# Designing a minibinder for an iron-sulfur cluster assembly accessory protein

How does a small protein grip a surface that mixes greasy side chains, exposed backbone and charges of both signs? That is the problem posed by this site on an iron-sulfur cluster assembly accessory protein from Cyanobacteriota.

The target: MIHLSTVAAKEINRLQLKHQQLEARLRLGVQKGGCAEFYYTLDFDEGINPGDRIYECGGISVIVDEQSVHYIADLTLEYSEDLMGGGFRFHNPKALESCGCGNSFRAG

The starting 76-residue minibinder: GKLREARRYKREAARYYRRGTKRSYKRARRYLKKAIRILEEYFPHGEHHYEPDSQLMDDRDLEHYKRFLKEIERRQ

The predicted pose of the binder on its target:
């Protein structure tokens, strides 16, 4: 189950409205690389591919490709506002290790 | 990509800023200027470019980084 914090959902809605992405879904995934084995990706995508999984999270339609779902099925997406502005943060219980940056991880 | 690198520089700036010493503020400033330079190349006209590793950054992030830079400079 993919989870979005209330703050993360609000920020995604703001970005969708600002950039006219209301017909797109939030594509959440992983790619190889970064300071660890994988890093997280976010994008707005109007398309869908065979095997994609769609989740409805806090009023946000989230799409995850078949390969990524194994790594992030229980991920919580958060949004942090601090002195330097915002940033999405990824809490992934399937990660064995996370990089100090929080944007990459090592899977089991 | 370059936007992921900018986020890395911003995180380093935050790390040094949280130390709270005069010396650490100088390091925070240097890192944050690097991040801002990258964002100014990507968002010169306030446009957004969606890439998978951008994590939805846009010109609002540049504005926030500049506000943080002013705060660091105030503390020096």

All structures and binding outcomes here come from computed models, not measurements. Each mutant is made from the parent, the best design so far. Mutated residues always belong to the binder, and their contact partners to the target.

1. Problem: Arg11 touches target Cys101, while loop residue Leu56 nestles among target Leu15, Leu42, Phe44 and Phe88. What do R11V and L56F do? Solution: The mutant is predicted to bind worse, with no reliable placement on the target. A ring may crowd that hydrophobic patch, though either mutation could be responsible.

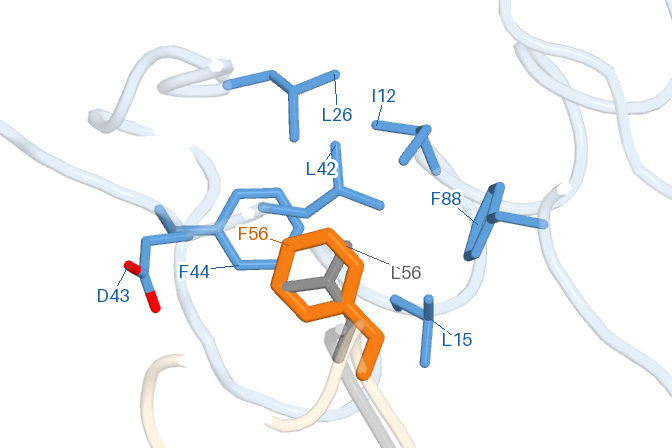
L56F near target Leu15, Leu42 and Phe88, with the old side chain gray, the new one orange and target residues blue. Dashes in these pictures mark polar contacts in a single prediction; the discussion ignores those that don't recur across predictions.

2. Problem: Arg60 forms salt bridges with target Glu11 and Glu81, Leu56 occupies the patch, and Arg7 and His48 only graze the target. What about R7Q, H48Y, L56Y and R60I? Solution: Predicted binding is worse, and the docking uncertain. Isoleucine cannot form salt bridges, a plausible cost.

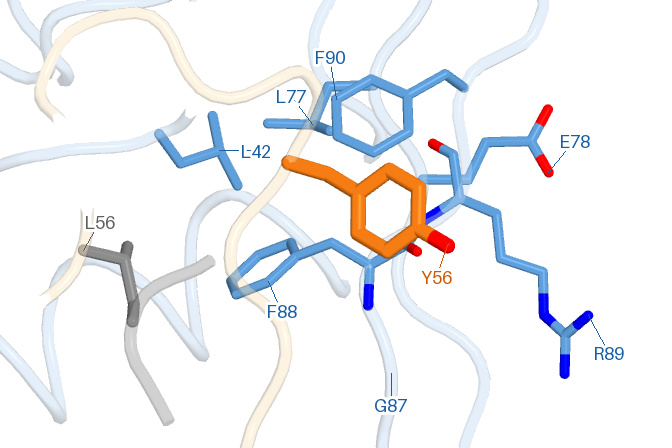
L56Y overlaid on the parent's pose, near target Leu42, Phe88 and Phe90.

3. Problem: Tyr50 rests on target His19 and Phe44, and Glu51 brushes target Leu42. What if they change alongside Arg11 and Leu56, through R11N, Y50Q, E51S and L56Y? Solution: This mutant is predicted to bind worse and finds no convincing position. An aromatic residue 56 is again a suspect.

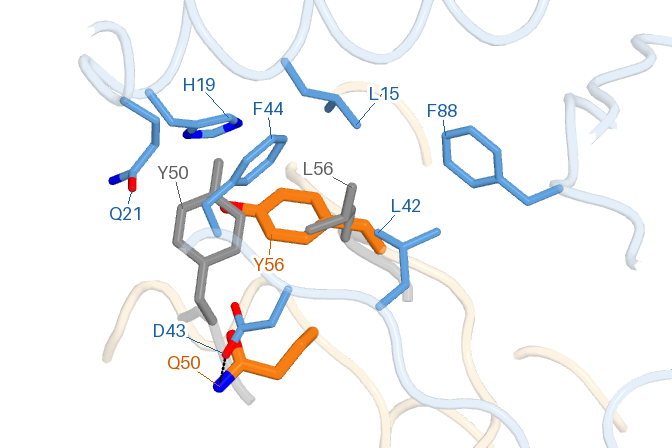
L56Y and Y50Q beside target His19, Leu42 and Phe44.

4. Problem: Gln55 hydrogen-bonds to the backbone of target Tyr40, while Asp58 pairs with target Lys18 and His19. How do Q55Y and D58I fare? Solution: Binding is predicted to be worse, without a trustworthy complex. Losing the aspartate's charge may matter.

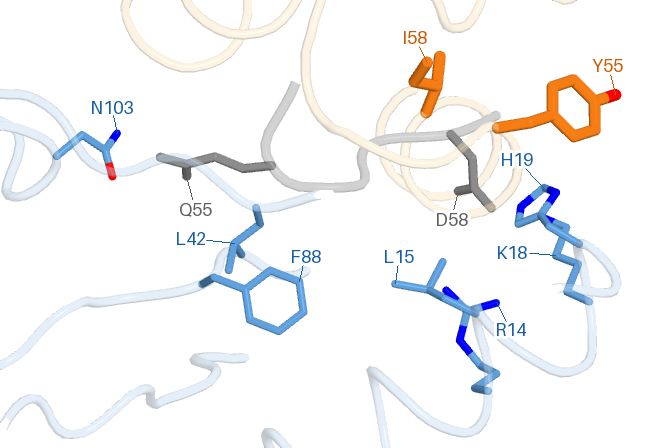
Q55Y and D58I overlaid on the parent's pose, near target Lys18, His19 and Leu42.

5. Problem: Arg4 touches target Tyr39, Asp59 pairs with target Lys18, Arg60 bridges the two glutamates, and Tyr65 skims target Met84. What follows from R4Q, D59E, R60K and Y65E? Solution: Predicted binding is about the same, so the parent stays. The binder shifts, and Lys60 adds a hydrogen bond to target Tyr79. The salt bridges survive, presumably because positions 59 and 60 keep their charges.

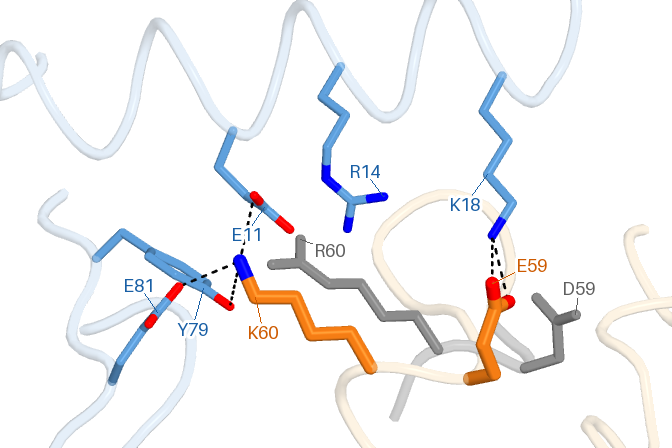
R60K and D59E with target Glu11, Lys18, Tyr79 and Glu81.

6. Problem: Arg11 meets target Cys101, Tyr50 and Asp58 share target His19, and Phe68 leans on target Met84. What do R11M, Y50N, D58T and F68Y bring? Solution: The mutant is predicted to bind worse and cannot be placed reliably. Removing both a ring and a charge from the loop may be why.

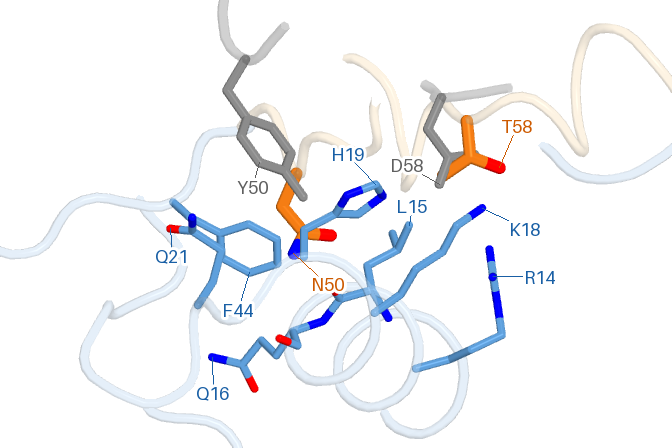
Y50N and D58T overlaid on the parent's pose, near target Lys18, His19 and Phe44.

7. Problem: Lys10 and His64 lie against target Met84 and Gly85 respectively, Gln55 bonds to target Tyr40, and Leu56 fills the patch. What happens with K10Q, Q55Y, L56I and H64R? Solution: This mutant is predicted to bind better and becomes the parent. In a shifted pose, Gln10 hydrogen-bonds to the backbone of target Met84, Arg64 to target Tyr79, and the unchanged Arg7 to the backbone of target Phe88. Tyr55 rests on target Leu42, which Ile56 only grazes. The new hydrogen bonds may help, but no mutation can be credited alone.

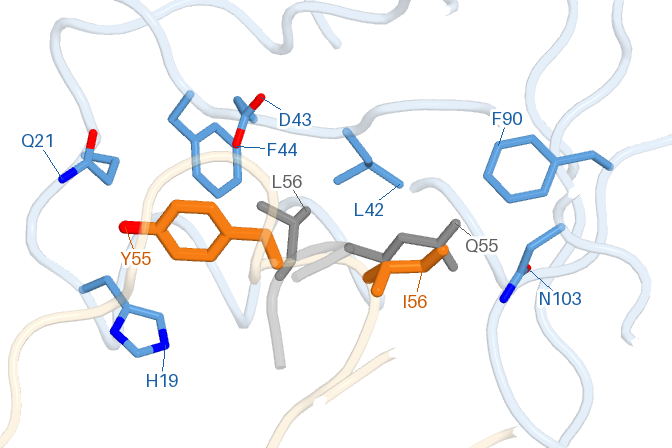
L56I and Q55Y near target Leu42, Phe44 and Phe90.

8. Problem: Tyr17 touches target Met84, Tyr50 meets target His19, Ile56 borders the patch, and Arg60 holds the glutamates. What comes of Y17I, Y50R, I56R and R60E? Solution: Predicted binding is far worse, with no dependable pose. Glu60 probably repels target Glu11 and Glu81, and Arg56 would bring charge to a greasy surface.

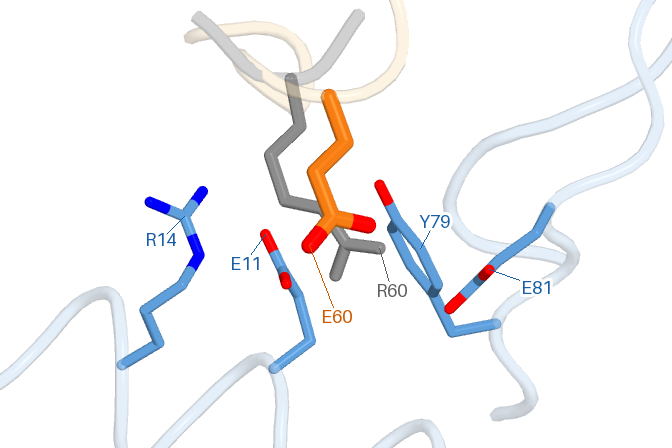
R60E overlaid on the parent's pose, near target Glu11, Arg14 and Glu81.

9. Problem: Arg7 hydrogen-bonds to target Phe88 and Asn103, and Arg60 pairs with the glutamates. Do R7K and R60K make a difference? Solution: The mutant is predicted to bind far better, and both lysines carry forward. They keep the Phe88 bond and the salt bridges, while binder Asp58 gains a hydrogen bond to target His19 and moves clear of target Glu11. These modest changes do not fully explain so large a gain.

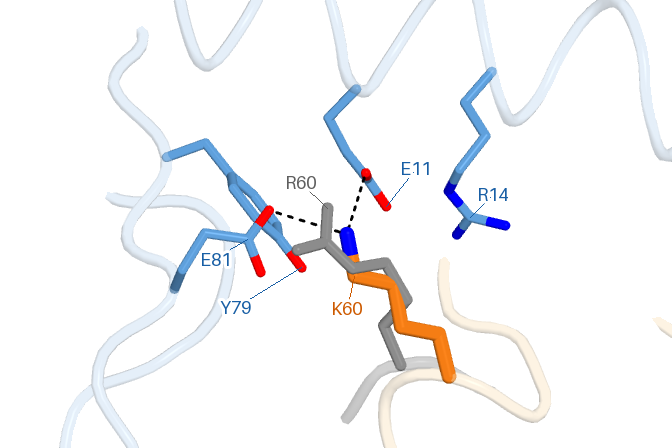
R60K among target Glu11, Arg14, Tyr79 and Glu81.

10. Problem: Asp59 and Lys60 both form salt bridges, Ala14 sits against target Met84, and Arg67 skims target Leu83. What about A14S, D59W, K60H and R67A? Solution: Binding is predicted to be far worse, and the placement is unresolved. Tryptophan and a mostly neutral histidine probably forfeit those bridges.

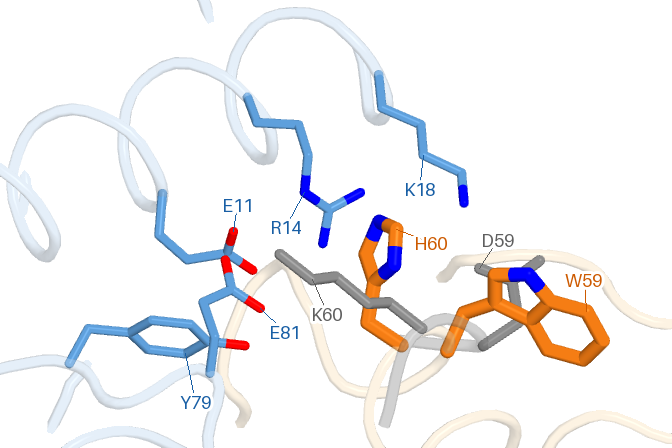
K60H and D59W overlaid on the parent's pose, near target Glu11, Lys18 and Glu81.

11. Problem: In this parent, Ile56 contacts target Leu15, Leu42, Asp43 and Phe44. Asp59 pairs with target Lys18, while Glu12 and Arg19 have no steady partners. How do E12I, R19E, I56L and D59E fare? Solution: The mutant is predicted to bind worse. Glu59 keeps its bridge, but Leu56 trades target Leu15 and Phe44 for Phe88. The backbone bond to target Leu42 passes from binder Ser54 to Asp53, suggesting a less favorable seating of the loop.

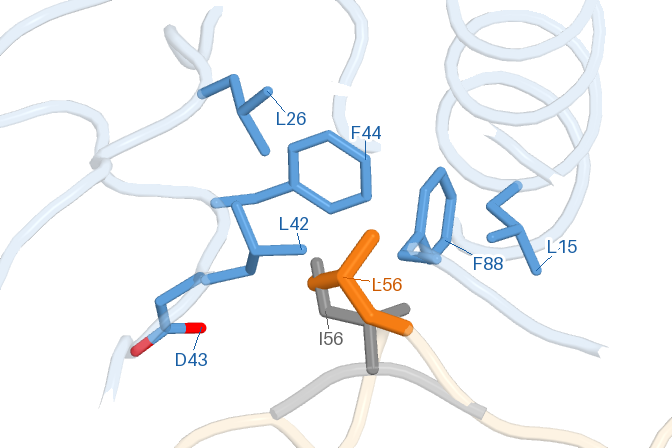
I56L among target Leu15, Leu42, Phe44 and Phe88.

12. Problem: Ile56 sits in the patch, and Asp58 now bridges target Arg14 and Lys18. What do I56L and D58Q do? Solution: Predicted binding is far worse, with no credible docking. Neutral glutamine cannot replace those salt bridges, which may add to any cost of leucine.

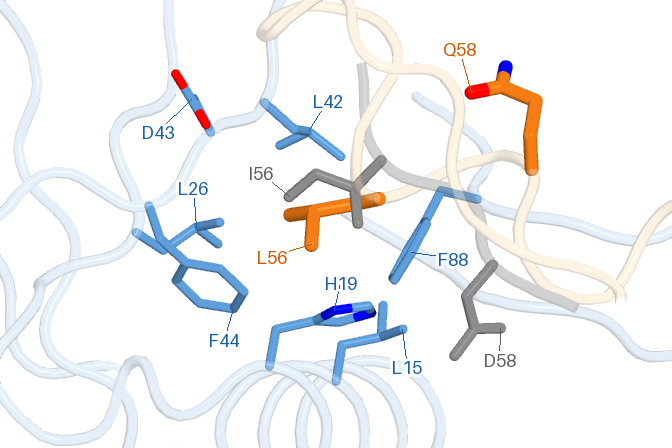
I56L and D58Q near target Leu15, His19 and Leu42.

13. Problem: Arg64 hydrogen-bonds to target Tyr79 and Ile56 covers the patch, while His49 and Lys70 make no lasting contact. What follows from H49Y, I56P, R64H and K70R? Solution: The design is predicted to bind worse. Pro56 retains only target Leu15 and Leu42, and His64 swaps the Tyr79 bond for one to the backbone of target Asp82. Either change could contribute.

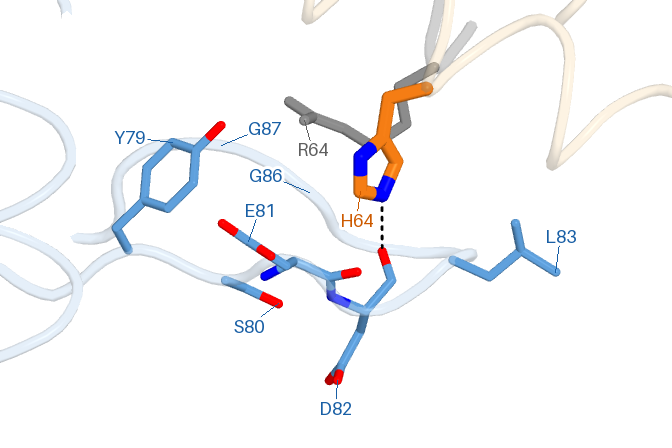
R64H beside target Tyr79, Glu81, Asp82 and Leu83.

14. Problem: Ala14, Tyr17 and Phe68 surround target Met84, and Asp61 brushes target Tyr79. What happens with A14L, Y17F, D61A and F68A? Solution: Far worse binding is predicted. The binder shifts, Ala68 falls short of target Met84, and binder Gln10 and Ser54 lose bonds to the target backbone. Redistributing bulk around the methionine probably unsettles the fit.

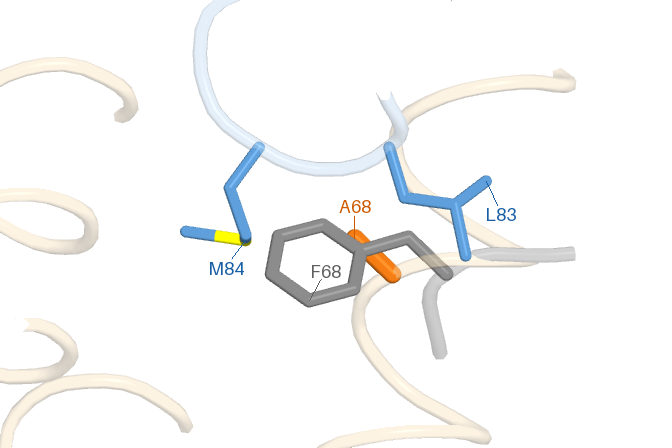
F68A next to target Leu83 and Met84.

15. Problem: Ser54 and Tyr55 make backbone hydrogen bonds with target Leu42, Phe68 covers target Leu83 and Met84, and Arg67 grazes that leucine. What about S54M, Y55F, R67K and F68Y? Solution: This mutant is predicted to bind far worse. Positions 67 and 68 keep their partners, but Met54 loses target Thr41 and Asp43, and Phe55 leaves target Leu42. A looser hold on that strand is the likely cause.

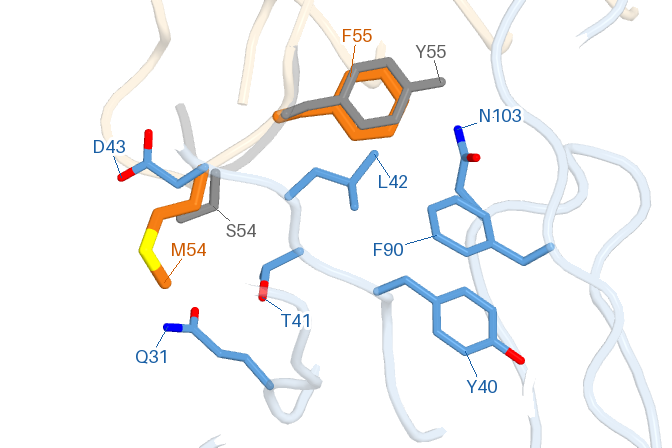
S54M and Y55F near target Thr41, Leu42, Asp43 and Phe90.

16. Problem: Gln10 bonds to the backbone of target Met84, and Lys60 bridges the glutamates. How do Q10Y and K60R turn out? Solution: Predicted binding is far worse, with no reliable complex. Arginine made those bridges in earlier parents, so suspicion leans toward the bulky Tyr10.

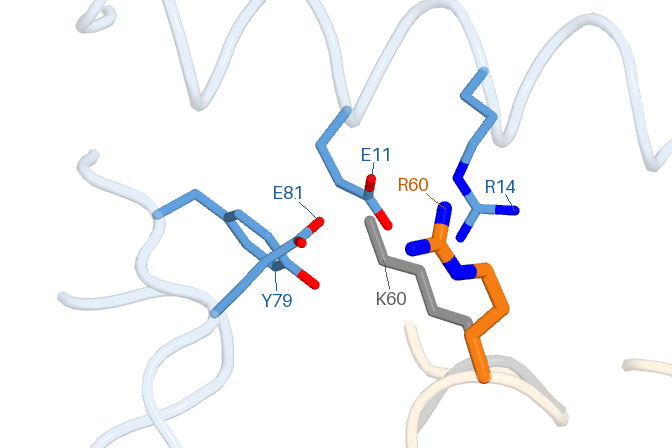
K60R with target Glu11, Arg14, Tyr79 and Glu81.

17. Problem: Lys7 bonds to the backbone of target Phe88, Asp59 and Lys60 form salt bridges, and Gly46 has no steady partner. What do K7R, G46E, D59E and K60R bring? Solution: The mutant is predicted to bind better and becomes the parent. The bridges persist, and Glu46 stays free. Arg7 bonds to the backbones of target Gly86 and Phe88, while binder Arg11 and Arg15 reach target Arg89 and Gly100. Broader contact along the first helix may help, but arginine is not simply superior, since lysines at 7 and 60 were favored in mutant 9.

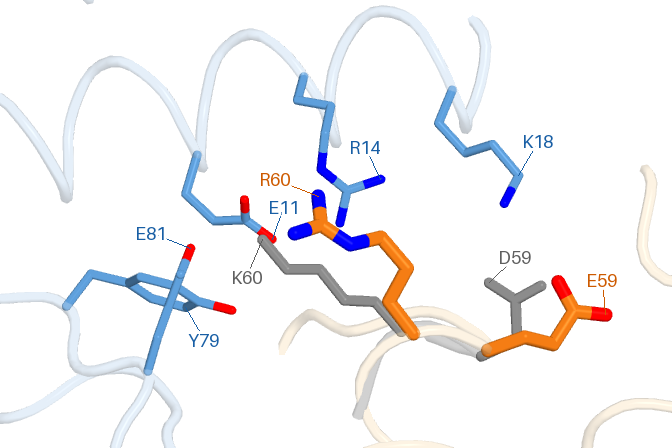
K60R and D59E with target Glu11, Lys18 and Glu81.

18. Problem: Gln10 and Tyr55 hydrogen-bond to the backbones of target Met84 and Phe88 respectively, Arg60 holds the glutamates, and Lys34 makes no stable contact. What comes of Q10F, K34L, Y55F and R60K? Solution: Binding is predicted to be far worse. Lys60 keeps the bridges and both phenylalanines touch the target, but their side chains cannot make those hydrogen bonds, the likely loss.

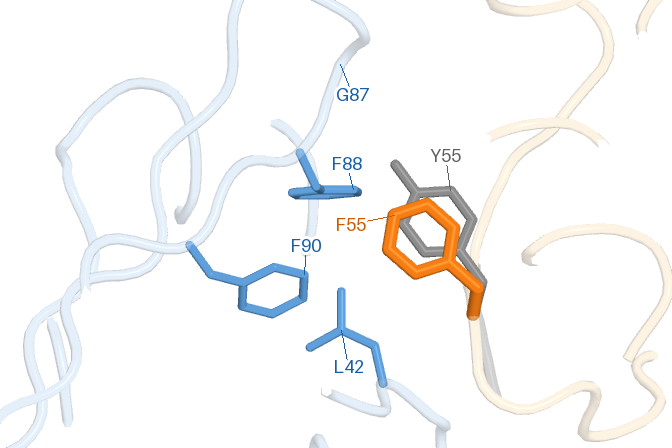
Y55F beside target Leu42, Phe88 and Phe90.

The best design is mutant 17, predicted to bind far better than the start, with a confidently modelled interface. Its net mutations are K10Q, G46E, Q55Y, L56I, D59E and H64R.

Its sequence: GKLREARRYQREAARYYRRGTKRSYKRARRYLKKAIRILEEYFPHEEHHYEPDSYIMDERDLERYKRFLKEIERRQ

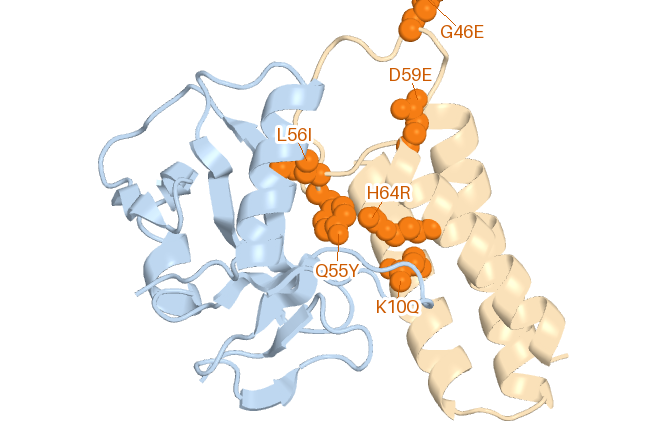
The final complex, with the target pale blue, the binder pale orange and side chains that differ from the start as orange spheres.

What does this target want? Mutations always came in groups, so preferences at single positions are inferences. The predictions favor a binder loop that pairs with the target strand at Leu42, using a small polar Ser54, a hydroxyl-bearing Tyr55 and a branched Ile56 against target Leu15 and Phe44. They favor acids at binder positions 58 and 59, facing the target's Arg14 and Lys18, and lysine or arginine at 60, facing its Glu11 and Glu81.

Along the target stretch from Tyr79 to Phe88, the models favor hydrogen-bonding side chains on the binder: arginine or lysine at 7, glutamine at 10 and arginine at 64. Binder Ala14, Tyr17 and Phe68 supply the packing around target Met84.

The predictions argue against aromatic rings at binder positions 10 and 56, a neutral residue at 58, loss of the positive charge at 60, and trading side-chain hydrogen bonds for hydrophobic contact alone.